The target is adenylyl-sulfate kinase from Eubacteriales, an enzyme of sulfate assimilation, and the sequence used may be a single domain of it. The site considered here combines a strand (Val34 to Met37), helical residues including Tyr24, Lys28, Asp40, Thr41, Val44, Ile45, Leu66, Glu69, Leu70 and Gln73, and loop residues such as Asn33 and Ile75.

Target sequence: MKGTLYWITGLSGAGKTTSGKLLYEHLKRRKDNVVLMDGDTLRVIRDSQDYSLEGRKRLTYLDSLLFKELTDQGIDVVACVISMFDDCRQWNKQNIENYKEIYLHVPIEELIRRDQKKLYSRAIKKEIRNVMGIDLEFEAPKCADIVIENYGENNPYETLKIIIKELNL

Starting binder sequence: MTEKEYKKMLEKAKKMLKKAKTPEDYEKARREAVKIFKLALFYEAKNGIKFSPELFLEVLEFIKEAIQKQRRYLKRQN

Predicted starting complex, target first:
């Protein structure tokens, strides 16, 4: 039986890793064949520093190929993916049998206020480049299975409750 | 390569991680695990050879462990 890909996407700082870890822990208590593919793990597997738009798109397709092979072998995958491209998500829907798309939406102004690891302030000062939402465009999901406004009074445990409820987990 | 041979390679990487003393040692252990993962997942499967989910889970869990240990090592150096 094929596993499920839980594709958690959103801009940097949107809470993908926190929510992904909580979802992973929930699933792991119920079955052994579950992996968390967070940004750190994906960066190590990719072994690439090409954060340009073309690089991000190519690497996202490689992630999708990885996730397809894992889920085809019965492994559930919780993936935290920054890069937001319509054709990559469409490929997932067409090629991964059990695909659940979760969009953690945070307005760019709130992400700038959070400024985790000073990512956005450094990008605005042009000390770094290729930051999605600042100097790289992105294609926000239009047809995600779940959209969560992950700011204001919302917290990670409420985000998890929504995911569990909507996906009957 | 056989699944048994890949498991032996993983055990070698685990020993490298346990004996790691420098940032380069941690990097070598991680690279070996990633090599096992990519070879087993993409190159061997592409040639019609299938491996158990257990092999992939073990390698992925080791990669995560190696990342965590490298972070702890770097924190101690700071």
């Amino acid at each position: 039986m094929k596993g499920t890909l839980y594709w958690i996407t959103g801009l940097s700082g949107a809470g993908k890793t926190t929510s992904g870890k909580l979802l992973y822990e929930h699933l792991k208590r119920r079955k052994d064949n579950v992996v968390l593919m967070d940004g750190d793990t994906l960066r190590v597997i990719r072994d690439s520093q090409d954060y340009s738009l073309e690089g991000r798109k190519r690497l996202t397709y490689l992630d999708s190929l990885l996730f397809k092979e894992l889920t085809d072998q019965g492994i559930d995958v919780v993936a935290c993916v920054i890069s937001m491209f319509d054709d990559c998500r469409q490929w997932n829907k067409q090629n991964i049998e059990n695909y659940k798309e979760i969009y953690l939406h945070v307005p760019i102004e709130e992400l700038i206020r959070r400024d985790q690891k000073k990512l956005y302030s450094r990008a605005i000062k042009k000390e770094i480049r290729n930051v999605m939402g600042i100097d790289l465009e992105f294609e926000a999901p239009k047809c995600a299975d779940i959209v969560i406004e992950n700011y204001g009074e919302n917290n990670p445990y409420e985000t998890l409750k929504i995911i569990i409820k909507e996906l009957n987990l | 390569m056989t699944e048994k041979e890949y498991k032996k390679m993983l055990e070698k990487a685990k020993k490298m991680l346990k004996k790691a003393k420098t940032p380069e040692d941690y990097e070598k252990a991680r690279r070996e695990a990633v090599k096992i993962f990519k070879l087993a997942l993409f190159y061997e499967a592409k040639n019609g050879i299938k491996f158990s989910p257990e092999l992939f889970l073990e390698v992925l869990e080791f990669i995560k462990e190696a990342i965590q240990k490298q972070r702890r090592y770097l924190k101690r150096q700071n």

The binder is a helical minibinder of 78 residues, and at the start it has no reliable placement on the target. All structures and effects on binding described here are computed, and none is measured. Each step edits the best design so far and is compared with it.

In the first step, K38F + K64L, computed binding goes down. The edits replace lysines in the binder's second and third helices with hydrophobic residues. Neither version settles into a dependable pose, so contacts cannot explain the drop, and the edits are discarded.

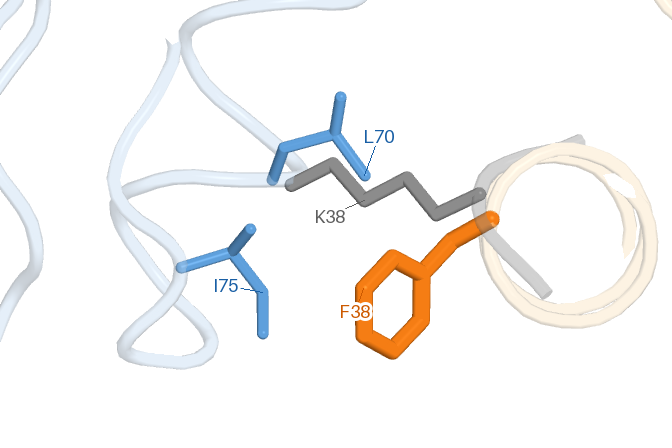
K38F near target Leu70 and Ile75, with the old binder overlaid on the new pose; in close-ups the old side chain is gray, the new one orange and target residues blue. Throughout, dashed lines are the polar contacts of just the one model drawn; some don't hold up in repeat predictions, and the text doesn't count them.

R30Q + L41Y + L60A also ranks lower in the prediction. It removes a charge and adds an aromatic ring in the second helix, and shortens a leucine in the third. The placement remains uncertain and no single edit can be blamed, so the starting design stays.

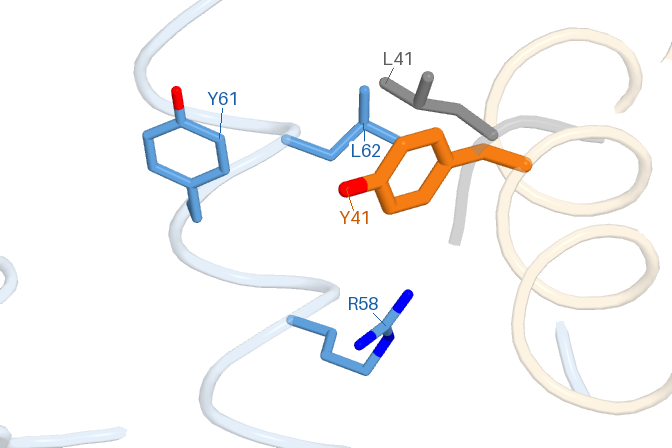
L41Y near target Arg58, Tyr61 and Leu62, with the old binder overlaid on the new pose.

With L57V, in the third helix, the design is expected to be a much stronger binder. A well-defined pose appears, in which binder Val57 rests against target Asn33, Val35 and Ile75. The shorter, branched side chain probably fits this spot beside the strand more closely than leucine, although the earlier pose is too uncertain for a direct comparison. The edit is kept.

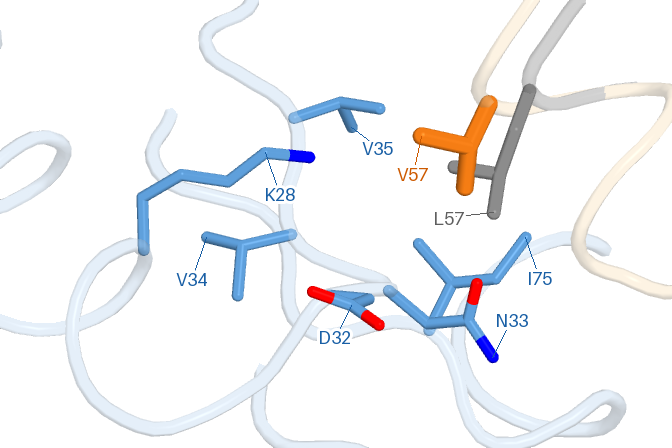
L57V with target Lys28, Asp32, Asn33, Val34, Val35 and Ile75.

K35R + F51Y raises computed binding further, and both edits are carried forward. Binder position 35, in the second helix, has no consistent contact as lysine or arginine, and loop position 51 only grazes target Gln73 with either ring. Elsewhere, binder Lys64 and Arg71 lose their packing against target Leu36 and Asp40, respectively. These contacts do not account for the gain.

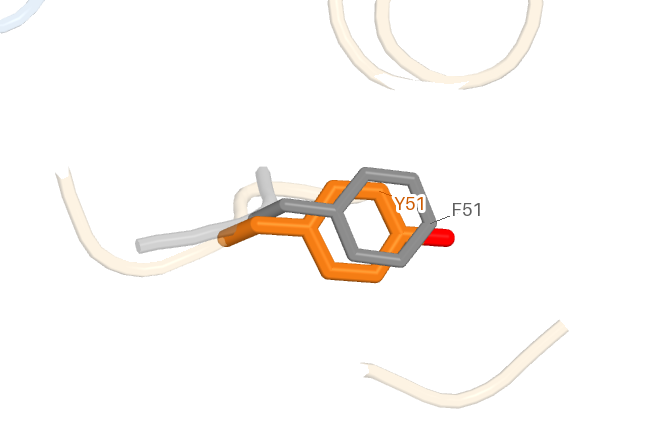
F51Y, with no target residue close enough to be drawn.

The next step, K64N, ranks higher in the prediction and is retained. In the binder's third helix, Lys64 hydrogen-bonds to the backbone of target Leu36 and lies against Thr41. Asparagine preserves the backbone bond and forms a hydrogen bond with Thr41, which suggests that a short amide suits these neighbouring polar groups. Binder Pro53 and Glu44 also gain contact with target Gln73, the latter through a hydrogen bond, though Glu44 comes near the like charge of target Glu69.

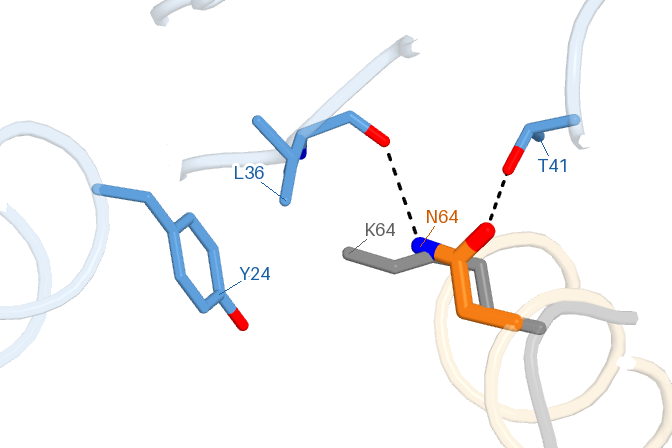
K64N with target Tyr24, Leu36 and Thr41.

Computed binding falls sharply with I67Y. Binder Ile67, roughly a turn further along the helix, sits against target Asp40, Thr41 and Val44, whereas tyrosine reaches only Asp40 and Val44. Binder Asn64 loses its bond to the Leu36 backbone, and relief of the like-charge approach at binder Glu44 does not compensate. The ring is probably too bulky to let the helix sit close, and isoleucine stays.

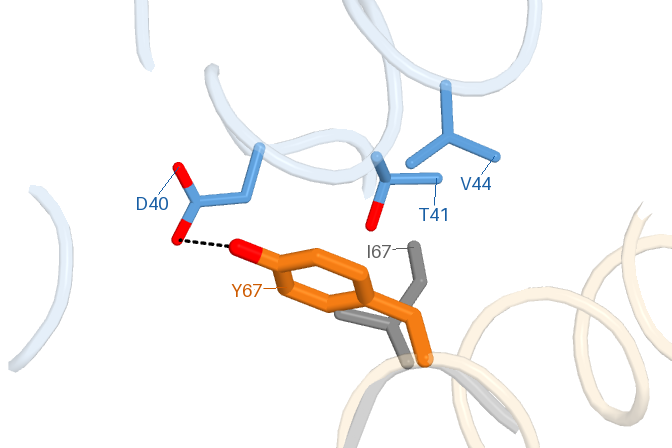
I67Y with target Asp40, Thr41 and Val44.

R71K leaves computed binding about level. Both arginine and lysine at this third-helix position form a salt bridge with target Asp40, so the positive charge appears to matter more than the group carrying it. The best design so far keeps arginine.

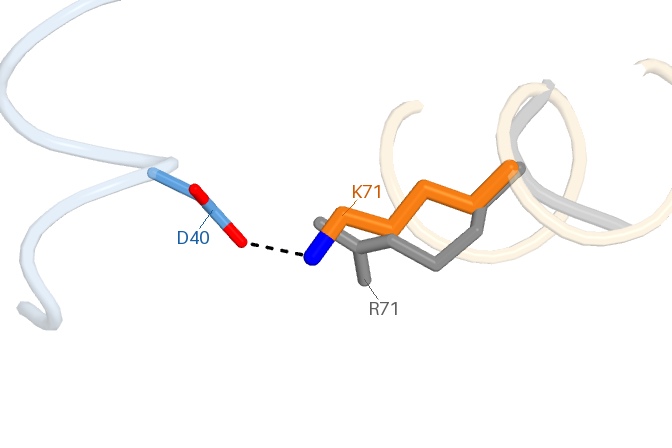
R71K with target Asp40.

K38R likewise makes no clear difference to the predicted ranking. Binder Lys38, in the second helix, lies against target Ile45 and hydrogen-bonds to its backbone. Arginine bonds to the backbones of both Ile45 and Arg46 but gives up the packing, which may be an even trade. The edit is not adopted.

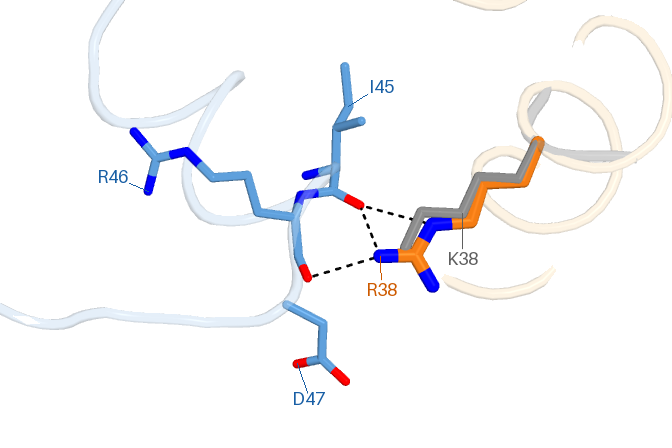
K38R with target Ile45, Arg46 and Asp47.

After R30V, the design is expected to bind about as well as before. Binder Arg30, in the second helix, leans on target Val44, while the shorter valine hardly reaches it. This contact seems to contribute little, and the edit is set aside.

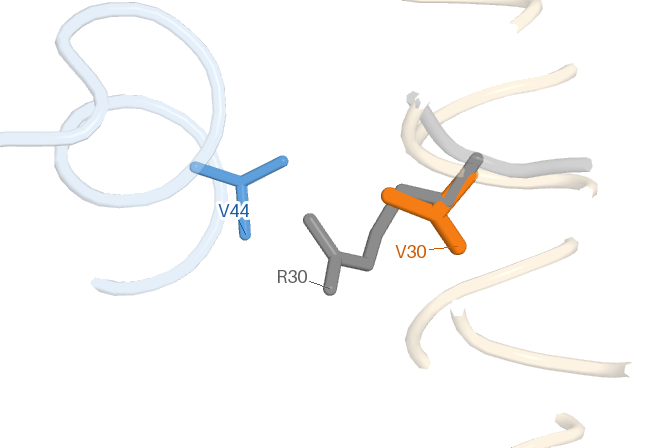
R30V with target Val44.

For K46E + P53A + L60I, computed binding is essentially unchanged. Binder position 46 makes no lasting contact with either charge. Alanine at 53 retains target Ile75 but loses Gln73, and isoleucine at 60 covers the same hydrophobic patch as leucine, formed by target Val35, Met37 and Leu70. Binder Phe37 loses contact with Leu70, and binder Glu54 loses its hydrogen bond to target Asn33. The combination is tolerated but not kept.

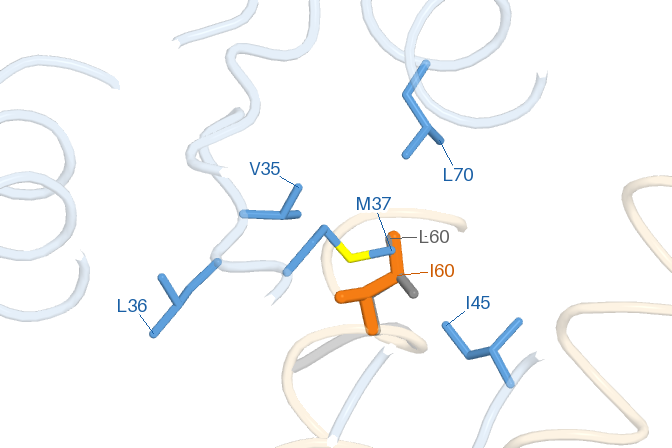
L60I with target Val35, Leu36, Met37, Ile45 and Leu70.

V34F + R71E is expected to give a much weaker binder. Beforehand, binder Val34 in the second helix lightly touches target Val44 and Ile45, and binder Arg71 pairs with Asp40. Afterwards there is no reliable pose. Glutamate could repel Asp40 and phenylalanine could crowd the interface, but this step cannot separate the two effects. Both edits are dropped.

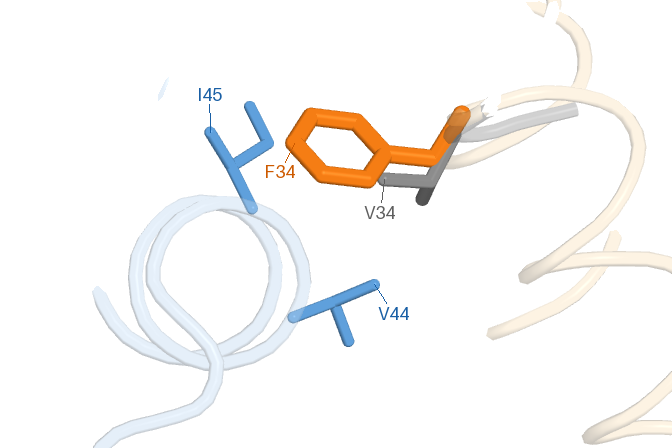
V34F with target Val44 and Ile45.

E54N holds computed binding roughly steady. Binder Glu54, early in the third helix, rests against target Asn33 and hydrogen-bonds to it, whereas asparagine makes only a glancing contact. The bond therefore looks dispensable, though glutamate remains in the design.

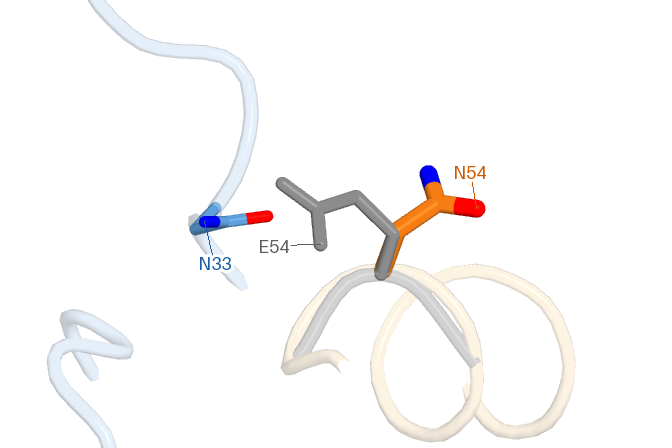
E54N with target Asn33.

The predicted ranking also hardly moves with F37M. Binder Phe37, in the second helix, spans target Ile45, Leu66 and Leu70, and methionine retains only Ile45. Binder Phe56 now meets Leu70, possibly making up for the lost nonpolar contact. Phenylalanine is retained.

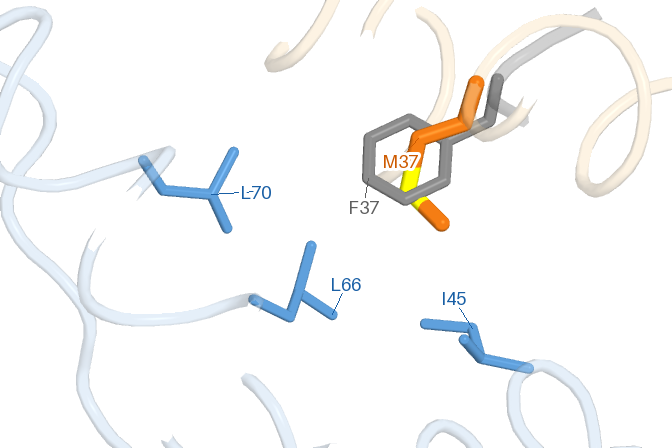
F37M with target Ile45, Leu66 and Leu70.

L41Y, this time alone, has a neutral effect on computed binding. Binder Leu41 just brushes target Leu66, Glu69 and Gln73, and the larger tyrosine settles against Leu66 and Glu69. That added contact may be offset by binder Phe37 leaving Leu70 and binder Glu44 losing its bond to Gln73. The edit is not carried forward.

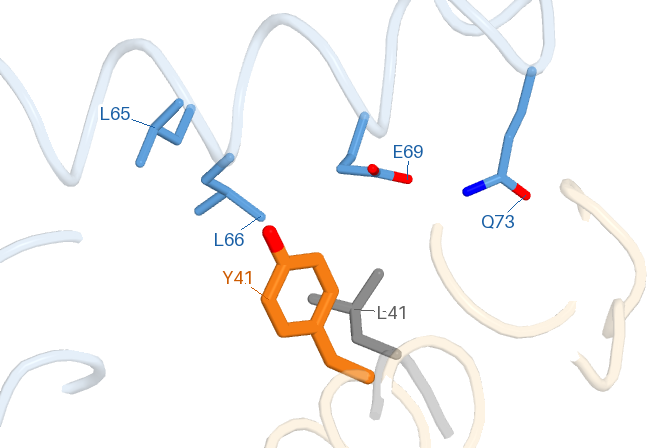
L41Y with target Leu65, Leu66, Glu69 and Gln73.

With A45I + L60I + E61D, computed binding goes up, and all three edits are kept. In the binder's second helix, isoleucine at 45 reaches target Glu69, where alanine had no regular contact. Binder Ile60 stays on target Val35, Met37 and Leu70, and binder Asp61 preserves the glutamate's hydrogen bond to target Tyr24 and salt bridge with Lys28. Binder Asn64 gains packing on target Thr41 as Ile67 loses it, binder Phe37 leaves Leu70, and binder Glu44 is no longer close to Glu69. The new packing and reduced repulsion may help, but no individual edit can be credited.

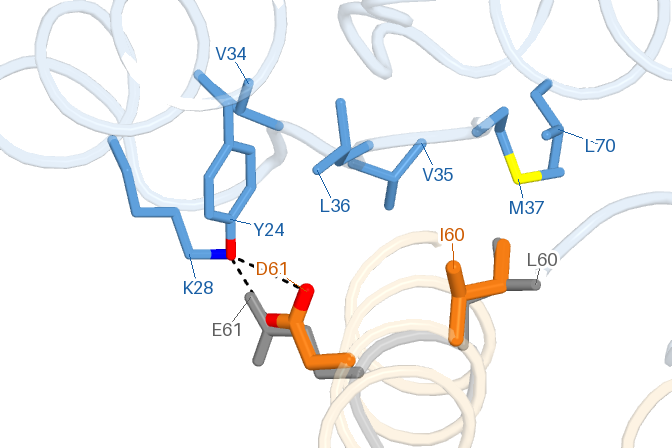
L60I + E61D with target Tyr24, Lys28, Val34, Val35, Leu36, Met37 and Leu70.

R71K, applied to this updated design, again ranks about the same in the prediction. The salt bridge with target Asp40 persists, consistent with either basic side chain serving here. Arginine stays.

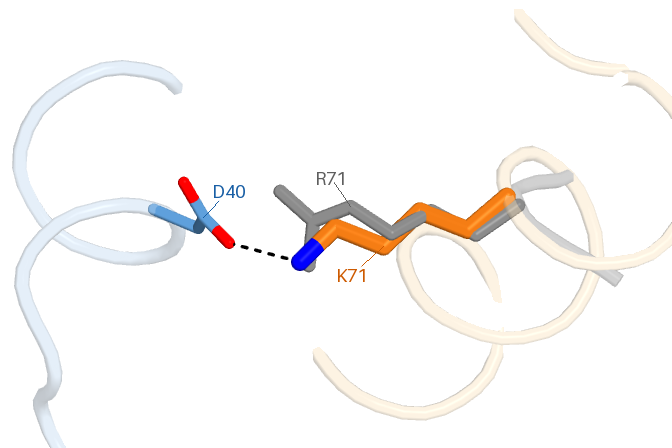
R71K with target Asp40.

N64L + Q68R + R71Q, all in the third helix, is expected to make a weaker binder. Leucine at 64 touches target Leu36 but cannot form asparagine's hydrogen bonds to that backbone and Thr41. Binder Gln68 only skims target Lys21, and arginine brings a like charge close to it. At 71, the salt bridge with Asp40 becomes a hydrogen bond. Binder Ile67 regains Thr41, while binder Glu54 loses its packing on Asn33. Any of the three edits could contribute to the decline, and none is kept.

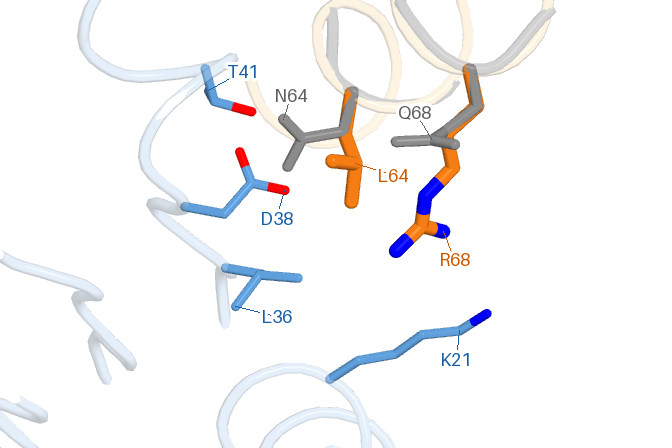
N64L + Q68R with target Lys21, Leu36, Asp38 and Thr41.

The best design overall carries K35R + A45I + F51Y + L57V + L60I + E61D + K64N. It is expected to be a much stronger binder than the start, and its interface is modelled with confidence.

Final binder sequence: MTEKEYKKMLEKAKKMLKKAKTPEDYEKARREAVRIFKLALFYEIKNGIKYSPELFVEVIDFINEAIQKQRRYLKRQN

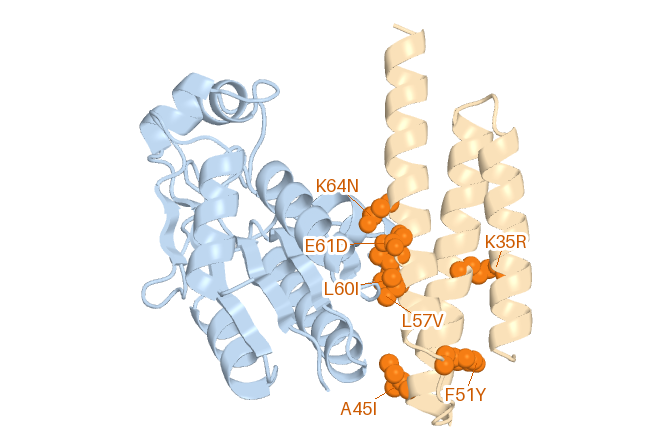
The final complex, with the target in pale blue, the binder in pale orange and side chains that differ from the start as orange spheres.

The predictions favor an interface carried mainly by the binder's third helix. Its hydrophobic positions take valine at 57 against target Asn33, Val35 and Ile75, leucine or isoleucine at 60 over Val35, Met37 and Leu70, and isoleucine at 67 against Asp40 and Val44. Its polar positions take an acidic residue at 61 for target Tyr24 and Lys28, asparagine at 64 for the Leu36 backbone and Thr41, and arginine or lysine at 71 for Asp40. The second helix adds nonpolar contact around target Val44, Ile45 and Leu66, along with a backbone hydrogen bond from binder position 38. The substitutions tried singly at binder positions 30, 37, 38, 41 and 54 are tolerated.

The predictions most clearly disfavor tyrosine at binder position 67. They also argue, on the evidence of combined edits only, against a bulky ring at 34, leucine at 64, a positive charge at 68 near target Lys21, and loss or reversal of the positive charge at 71.